# Fitting a minibinder to a NUDIX hydrolase

A methionine stands out from one helix of the NUDIX hydrolase of Ferrovibrio terrae, a flexible, greasy side chain among charged neighbors. That helix and the nearby loops form the site for a 77-residue minibinder.

Target sequence: MKTWRVRDRKLLYSTPRITLYRETVELPDGRIVDDYEQFDMKDFAIIFAQTTDGRVICERQYKHGLRKETLTLPGGQIEDGEDPLMAAQRELLEETGYSSGDWRPLGRFKTHANQGGATVYYFEARHCRLTAAPASGDLEDIQIELFPGAAVTAAARNGEFGVVADLAAIMLATMGNS

Starting binder: MSLREVMRRLTSPDGEARRAAMEQLAREHDAGGVSALELLLVKKGYYDQAREFLAVAIAEFGPDNDFIRRVRRAIAQ

The binder lays its third helix across the target's methionine, M86, and on past Q89, R90, L93 and E94. Its fifth helix reaches target D83 and L85, while its N-terminus makes backbone hydrogen bonds with target A133. All structures and binding effects here are computed, so however believable they look, none has been measured. Each round mutates the running best, initially the starting binder.

## Round 1: K43Y

Binder K43 forms a salt bridge with target E94, but also lies against the like-charged R90. With tyrosine in its place, predicted affinity falls sharply. The variant has no reliable pose, so blaming the missing salt bridge would be a guess.

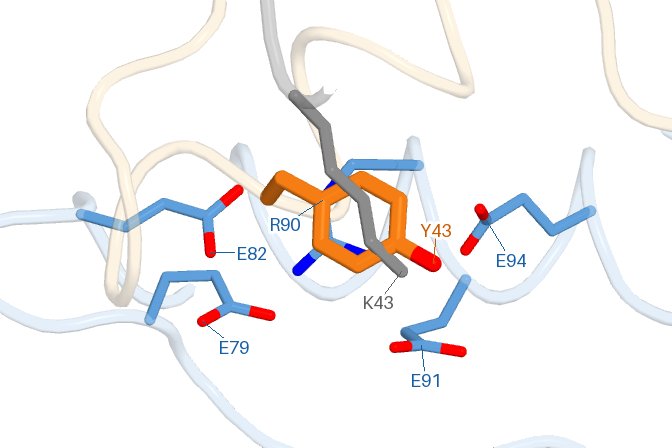
K43Y overlaid on the earlier pose near E79, R90 and E94, with the old side chain gray, the new one orange and target residues blue. These views use one predicted model apiece and draw its polar contacts as dashes; the text follows the consensus of the predictions, so the two can differ.

## Round 2: H29K

H29, in a binder loop, rests against target T131. Swapping it for lysine brings a large predicted loss. No convincing complex emerges, though a flexible, charged chain may be a poor substitute for the compact ring.

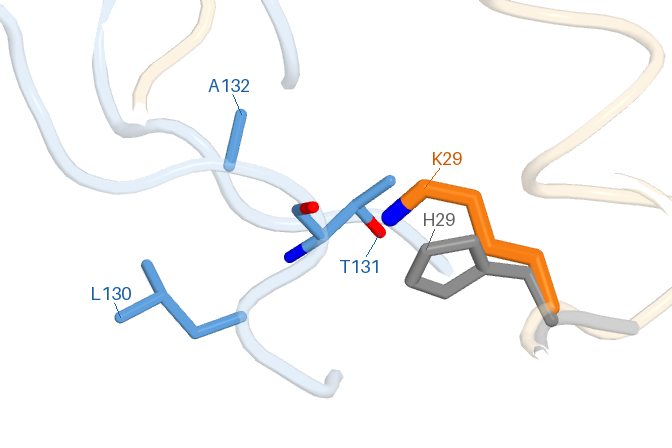
H29K overlaid on the earlier pose, beside target L130, T131 and A132.

## Round 3: L39A

L39, on the binder's third helix, presses against target M86. Trimming it to alanine is strongly disfavored by the calculation. Again the binder's placement is uncertain, leaving no contacts to interpret.

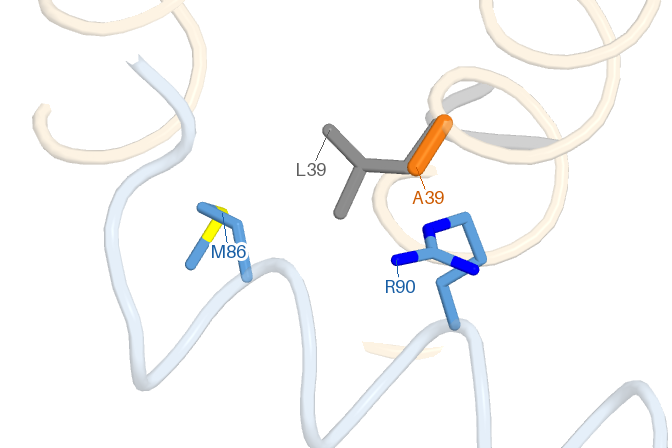
L39A overlaid on the earlier pose, with target M86 and R90.

## Round 4: V71S

V71, on the binder's fifth helix, only grazes target M86. Serine here is predicted to be harmless, but no improvement, so valine stays. The new side chain brushes M86 just as lightly, suggesting that little depends on this contact in the starting design.

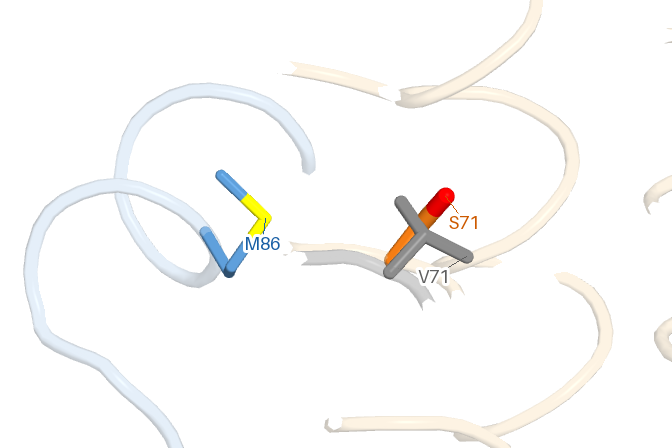
V71S next to target M86.

## Round 5: H29K + Y47H

This pair replaces binder H29, which touches target T131, and Y47, which has no lasting contact with the target. Predicted affinity drops steeply, and no trustworthy pose is found. H29K did the same alone, so we learn little about Y47H.

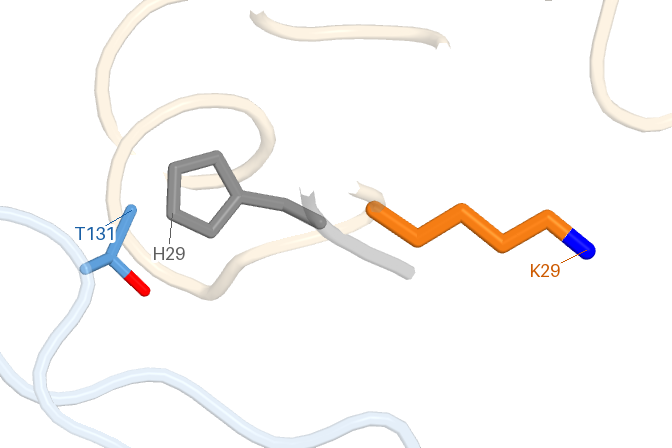
H29K overlaid on the earlier pose, near target T131.

## Round 6: L40T

Binder L40 leans on target E94. Changing it to threonine leaves predicted affinity about level, and leucine is kept. The shorter side chain skims target R90, L93 and E94, so close packing here seems dispensable at this stage.

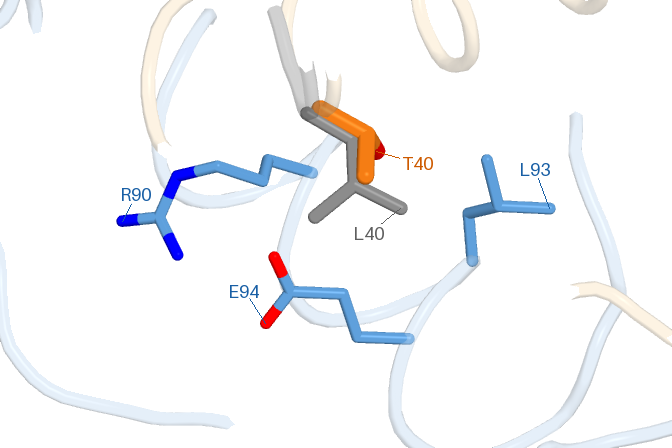
L40T among target R90, L93 and E94.

## Round 7: E38I

E38 belongs to the binder's third helix but makes no consistent contact with the target. Isoleucine gives a predicted gain and joins the running best. It makes no regular contact either, so the interface offers no explanation. Perhaps removing a charge or improving internal packing steadies the helix.

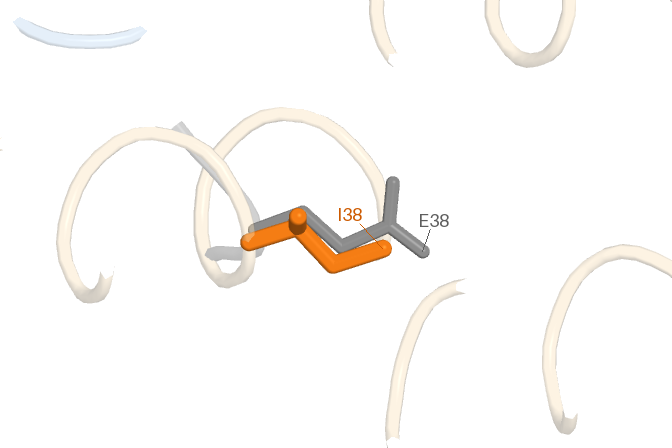
E38I, with no target residue close enough to be drawn.

## Round 8: L39A

Binder L39, which sits against target M86, is again cut to alanine, now with I38 next door. Predicted affinity rises sharply, and the mutation is carried forward.

A39 still touches M86. Elsewhere, binder V71 settles onto M86, L40 meets target R90, and the backbone of binder G32 hydrogen-bonds to target Q89. A smaller side chain may let the helices sit closer. Only E38I separates this round from round 3, so the benefit appears to depend on that neighbor.

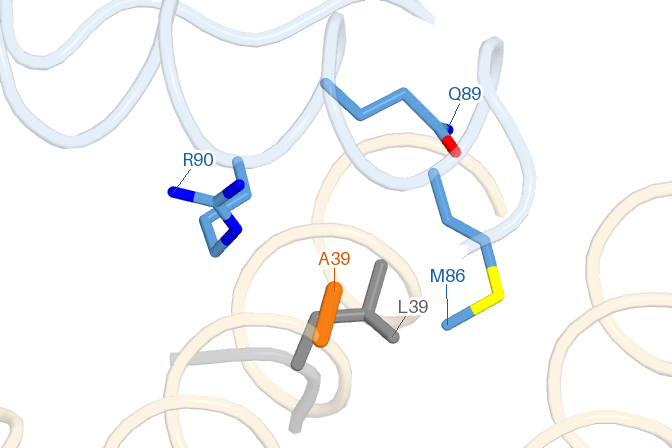
L39A with target M86, Q89 and R90.

## Round 9: L40R

Binder L40 now lies against both R90 and E94 of the target. Arginine here is predicted to be harmful and is dropped. It forms a salt bridge with E94, but the packing against R90 goes, as does binder A39's contact with M86. Neutral threonine was tolerated earlier, so the trouble may be a long, positive side chain beside R90.

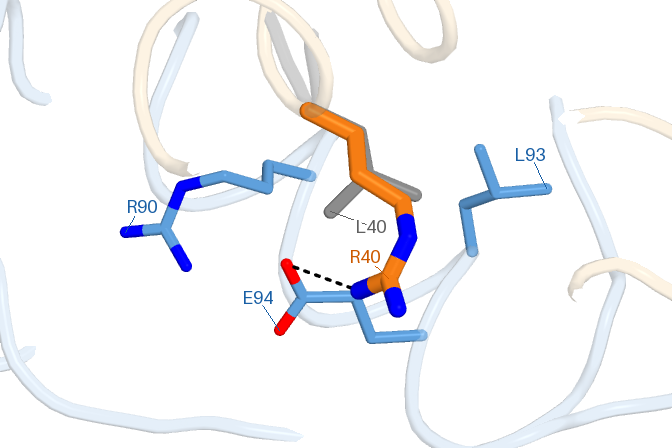
L40R facing target R90, L93 and E94.

## Round 10: K43Y

Tyrosine again replaces binder K43, which now touches target E79 as well as R90 and still pairs with E94. Predicted affinity hardly moves, so lysine stays. Y43 rests against E79 and R90 without the charge repulsion, while binder K44 takes over the salt bridge to E94. That handover may explain the even trade.

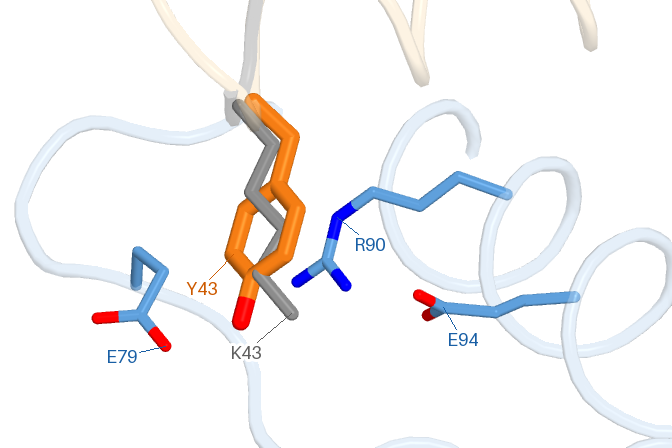
K43Y near target E79, R90 and E94.

## Round 11: V6I

V6, on the binder's first helix, just reaches target A132. The calculation is indifferent to isoleucine, and the running best is unchanged. The extra carbon makes a firmer contact with A132, apparently too small an addition to matter.

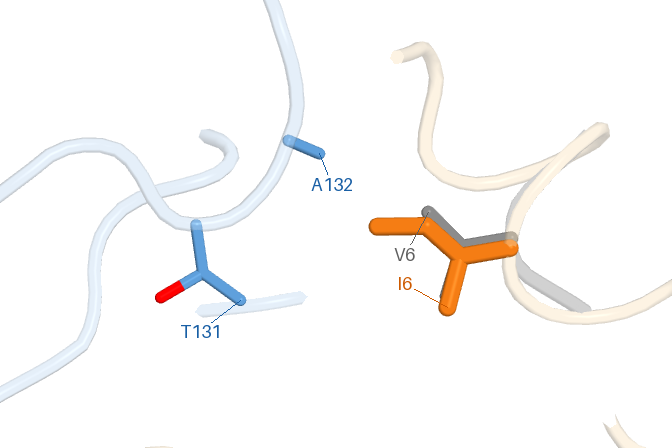
V6I beside target T131 and A132.

## Round 12: L3P

Binder L3 nestles against target L93 and A132. Proline brings a predicted loss and is discarded. P3 keeps A132 but no longer reaches L93. Binder S2 gains a backbone hydrogen bond with target A133, yet the binder's G32 lets go of Q89 and its A39 leaves M86. Losing leucine's hydrophobic reach probably shifts how the binder sits.

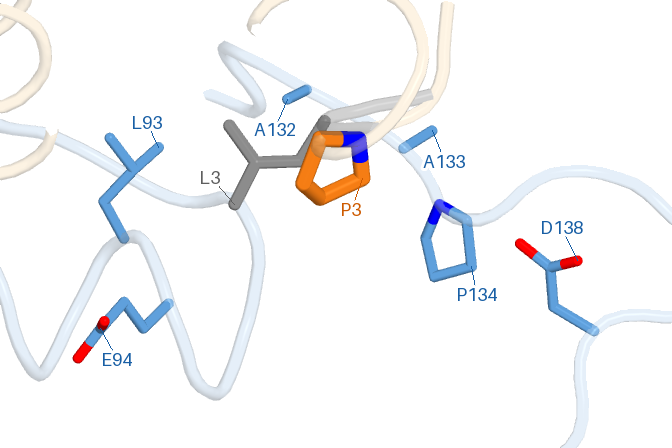
L3P with target L93, E94, A132 and A133.

## Round 13: K43Y + N65E

Binder K43, against target E79 and R90 and paired with E94, changes together with N65, a fifth-helix residue with no persistent target contact. The pair is favored by the calculation and becomes the running best.

Y43 again lies on E79 and R90. Binder D30 gains a salt bridge with target R129, the G33 backbone hydrogen-bonds to target S99, and binder V42 meets M86. Target Q89 loses its contacts with binder G32, S35 and F67. K43Y alone was neutral on this background, so N65E seems to make the difference, by itself or together with the tyrosine. E65 makes no steady contact, leaving the mechanism unclear.

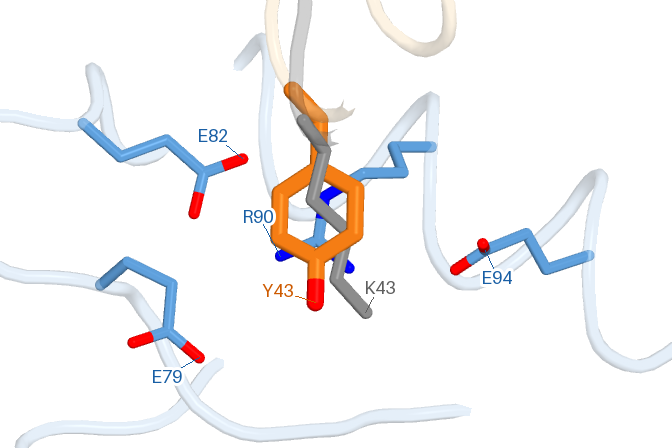
K43Y among target E79, E82, R90 and E94.

## Round 14: A36Q + R70K

Binder A36 tucks against target Q89 and L93, while R70 lies along D83, L85 and M86 and forms a salt bridge with D83. Replacing both causes a large predicted loss, and neither mutation is kept.

Q36 trades L93 for target S99 and a hydrogen bond to the S100 backbone. K70 touches only M86, and the salt bridge is gone. The binder's G33, L37 and A39 also part from S99, L93 and M86, respectively, despite new contacts elsewhere. Glutamine may be too bulky, or lysine too short, and this round cannot separate the two.

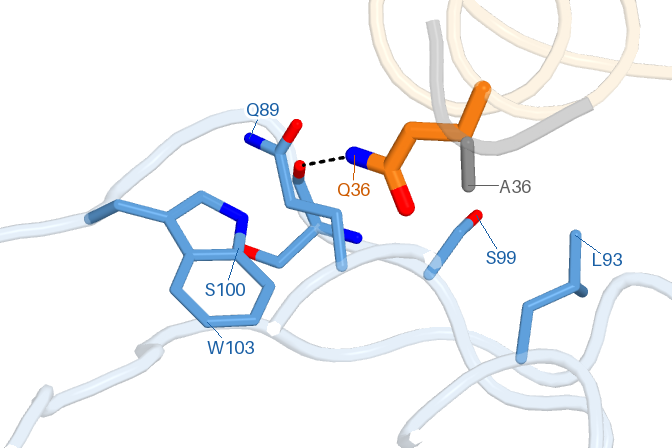
A36Q near target Q89, L93, S99 and S100.

## Round 15: K44R

K44, on the binder's third helix, makes only glancing contact with target E94. Arginine is predicted to be harmless, with no gain to carry forward. It does form a salt bridge with E94, but such a pair may be worth little if it remains exposed to water.

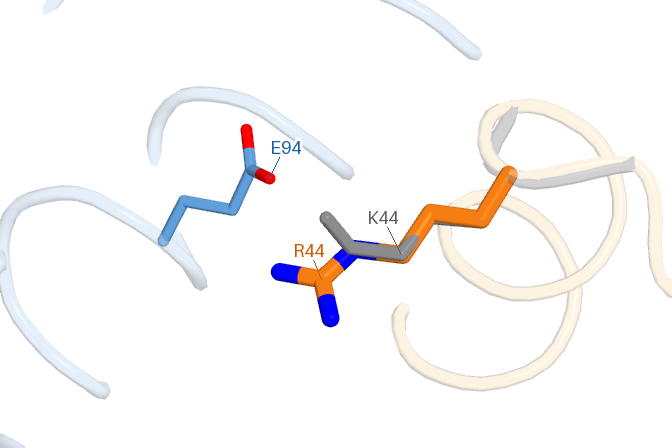
K44R beside target E94.

## Round 16: G33A

Binder G33 hydrogen-bonds through its backbone to target S99. With alanine, predicted affinity holds steady, and glycine is retained. A33 gives up that bond and touches target T131 instead, plausibly exchanging one modest contact for another.

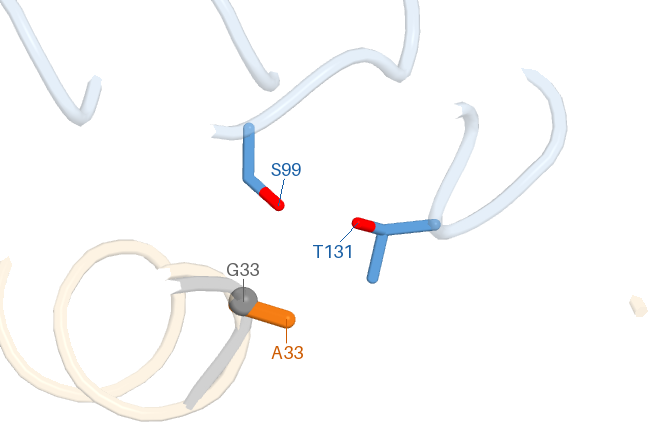
G33A with target S99 and T131.

## Round 17: Y43L

Binder Y43 rests on target E79 and R90. Leucine is strongly disfavored by the calculation, so tyrosine stays. L43 touches the same two residues, and binder A74 even gains a contact with M86, so the contacts alone do not explain the drop. Lysine and tyrosine both offer length and a polar tip, which may suit this charged patch better than a shorter, purely greasy side chain.

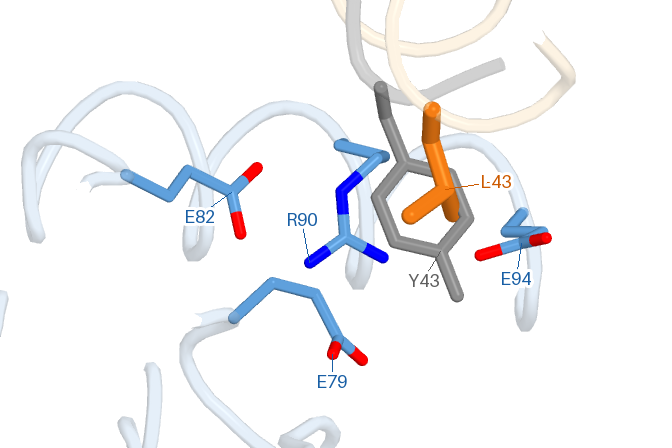
Y43L near target E79, E82, R90 and E94.

## What this target wants

The best design overall comes from round 13. It carries E38I + L39A + K43Y + N65E and shows a large predicted gain over the start, with a confidently modelled interface.

Final binder: MSLREVMRRLTSPDGEARRAAMEQLAREHDAGGVSALIALLVYKGYYDQAREFLAVAIAEFGPDEDFIRRVRRAIAQ

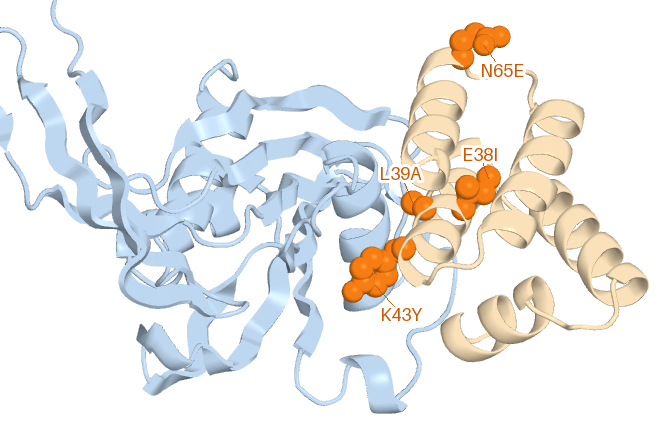
The final complex, with the target pale blue, the binder pale orange and the side chains that differ from the start as orange spheres.

The predictions favor a close, nonpolar fit around target M86, supplied by binder A39, V42 and V71, with R70 alongside pairing with target D83. Alanine at 39 is favored only with isoleucine at 38. Target L93 is covered by binder L3, A36 and L37, and the calculation prefers leucine to proline at 3. Small A36 and long R70 are best kept, since changing both together is predicted to be very costly.

Near target R90, the predictions favor a neutral residue at binder position 40 over arginine. At 43 they favor tyrosine, accompanied by E65, and accept lysine but not leucine. At the loop end, binder H29 meets target T131 and D30 pairs with R129, and lysine at 29 is one to avoid. Extra salt bridges to target E94 bring no predicted gain by themselves. Binder positions that never steadily touch the target also deserve attention, as 38 and 65 both figure in predicted gains.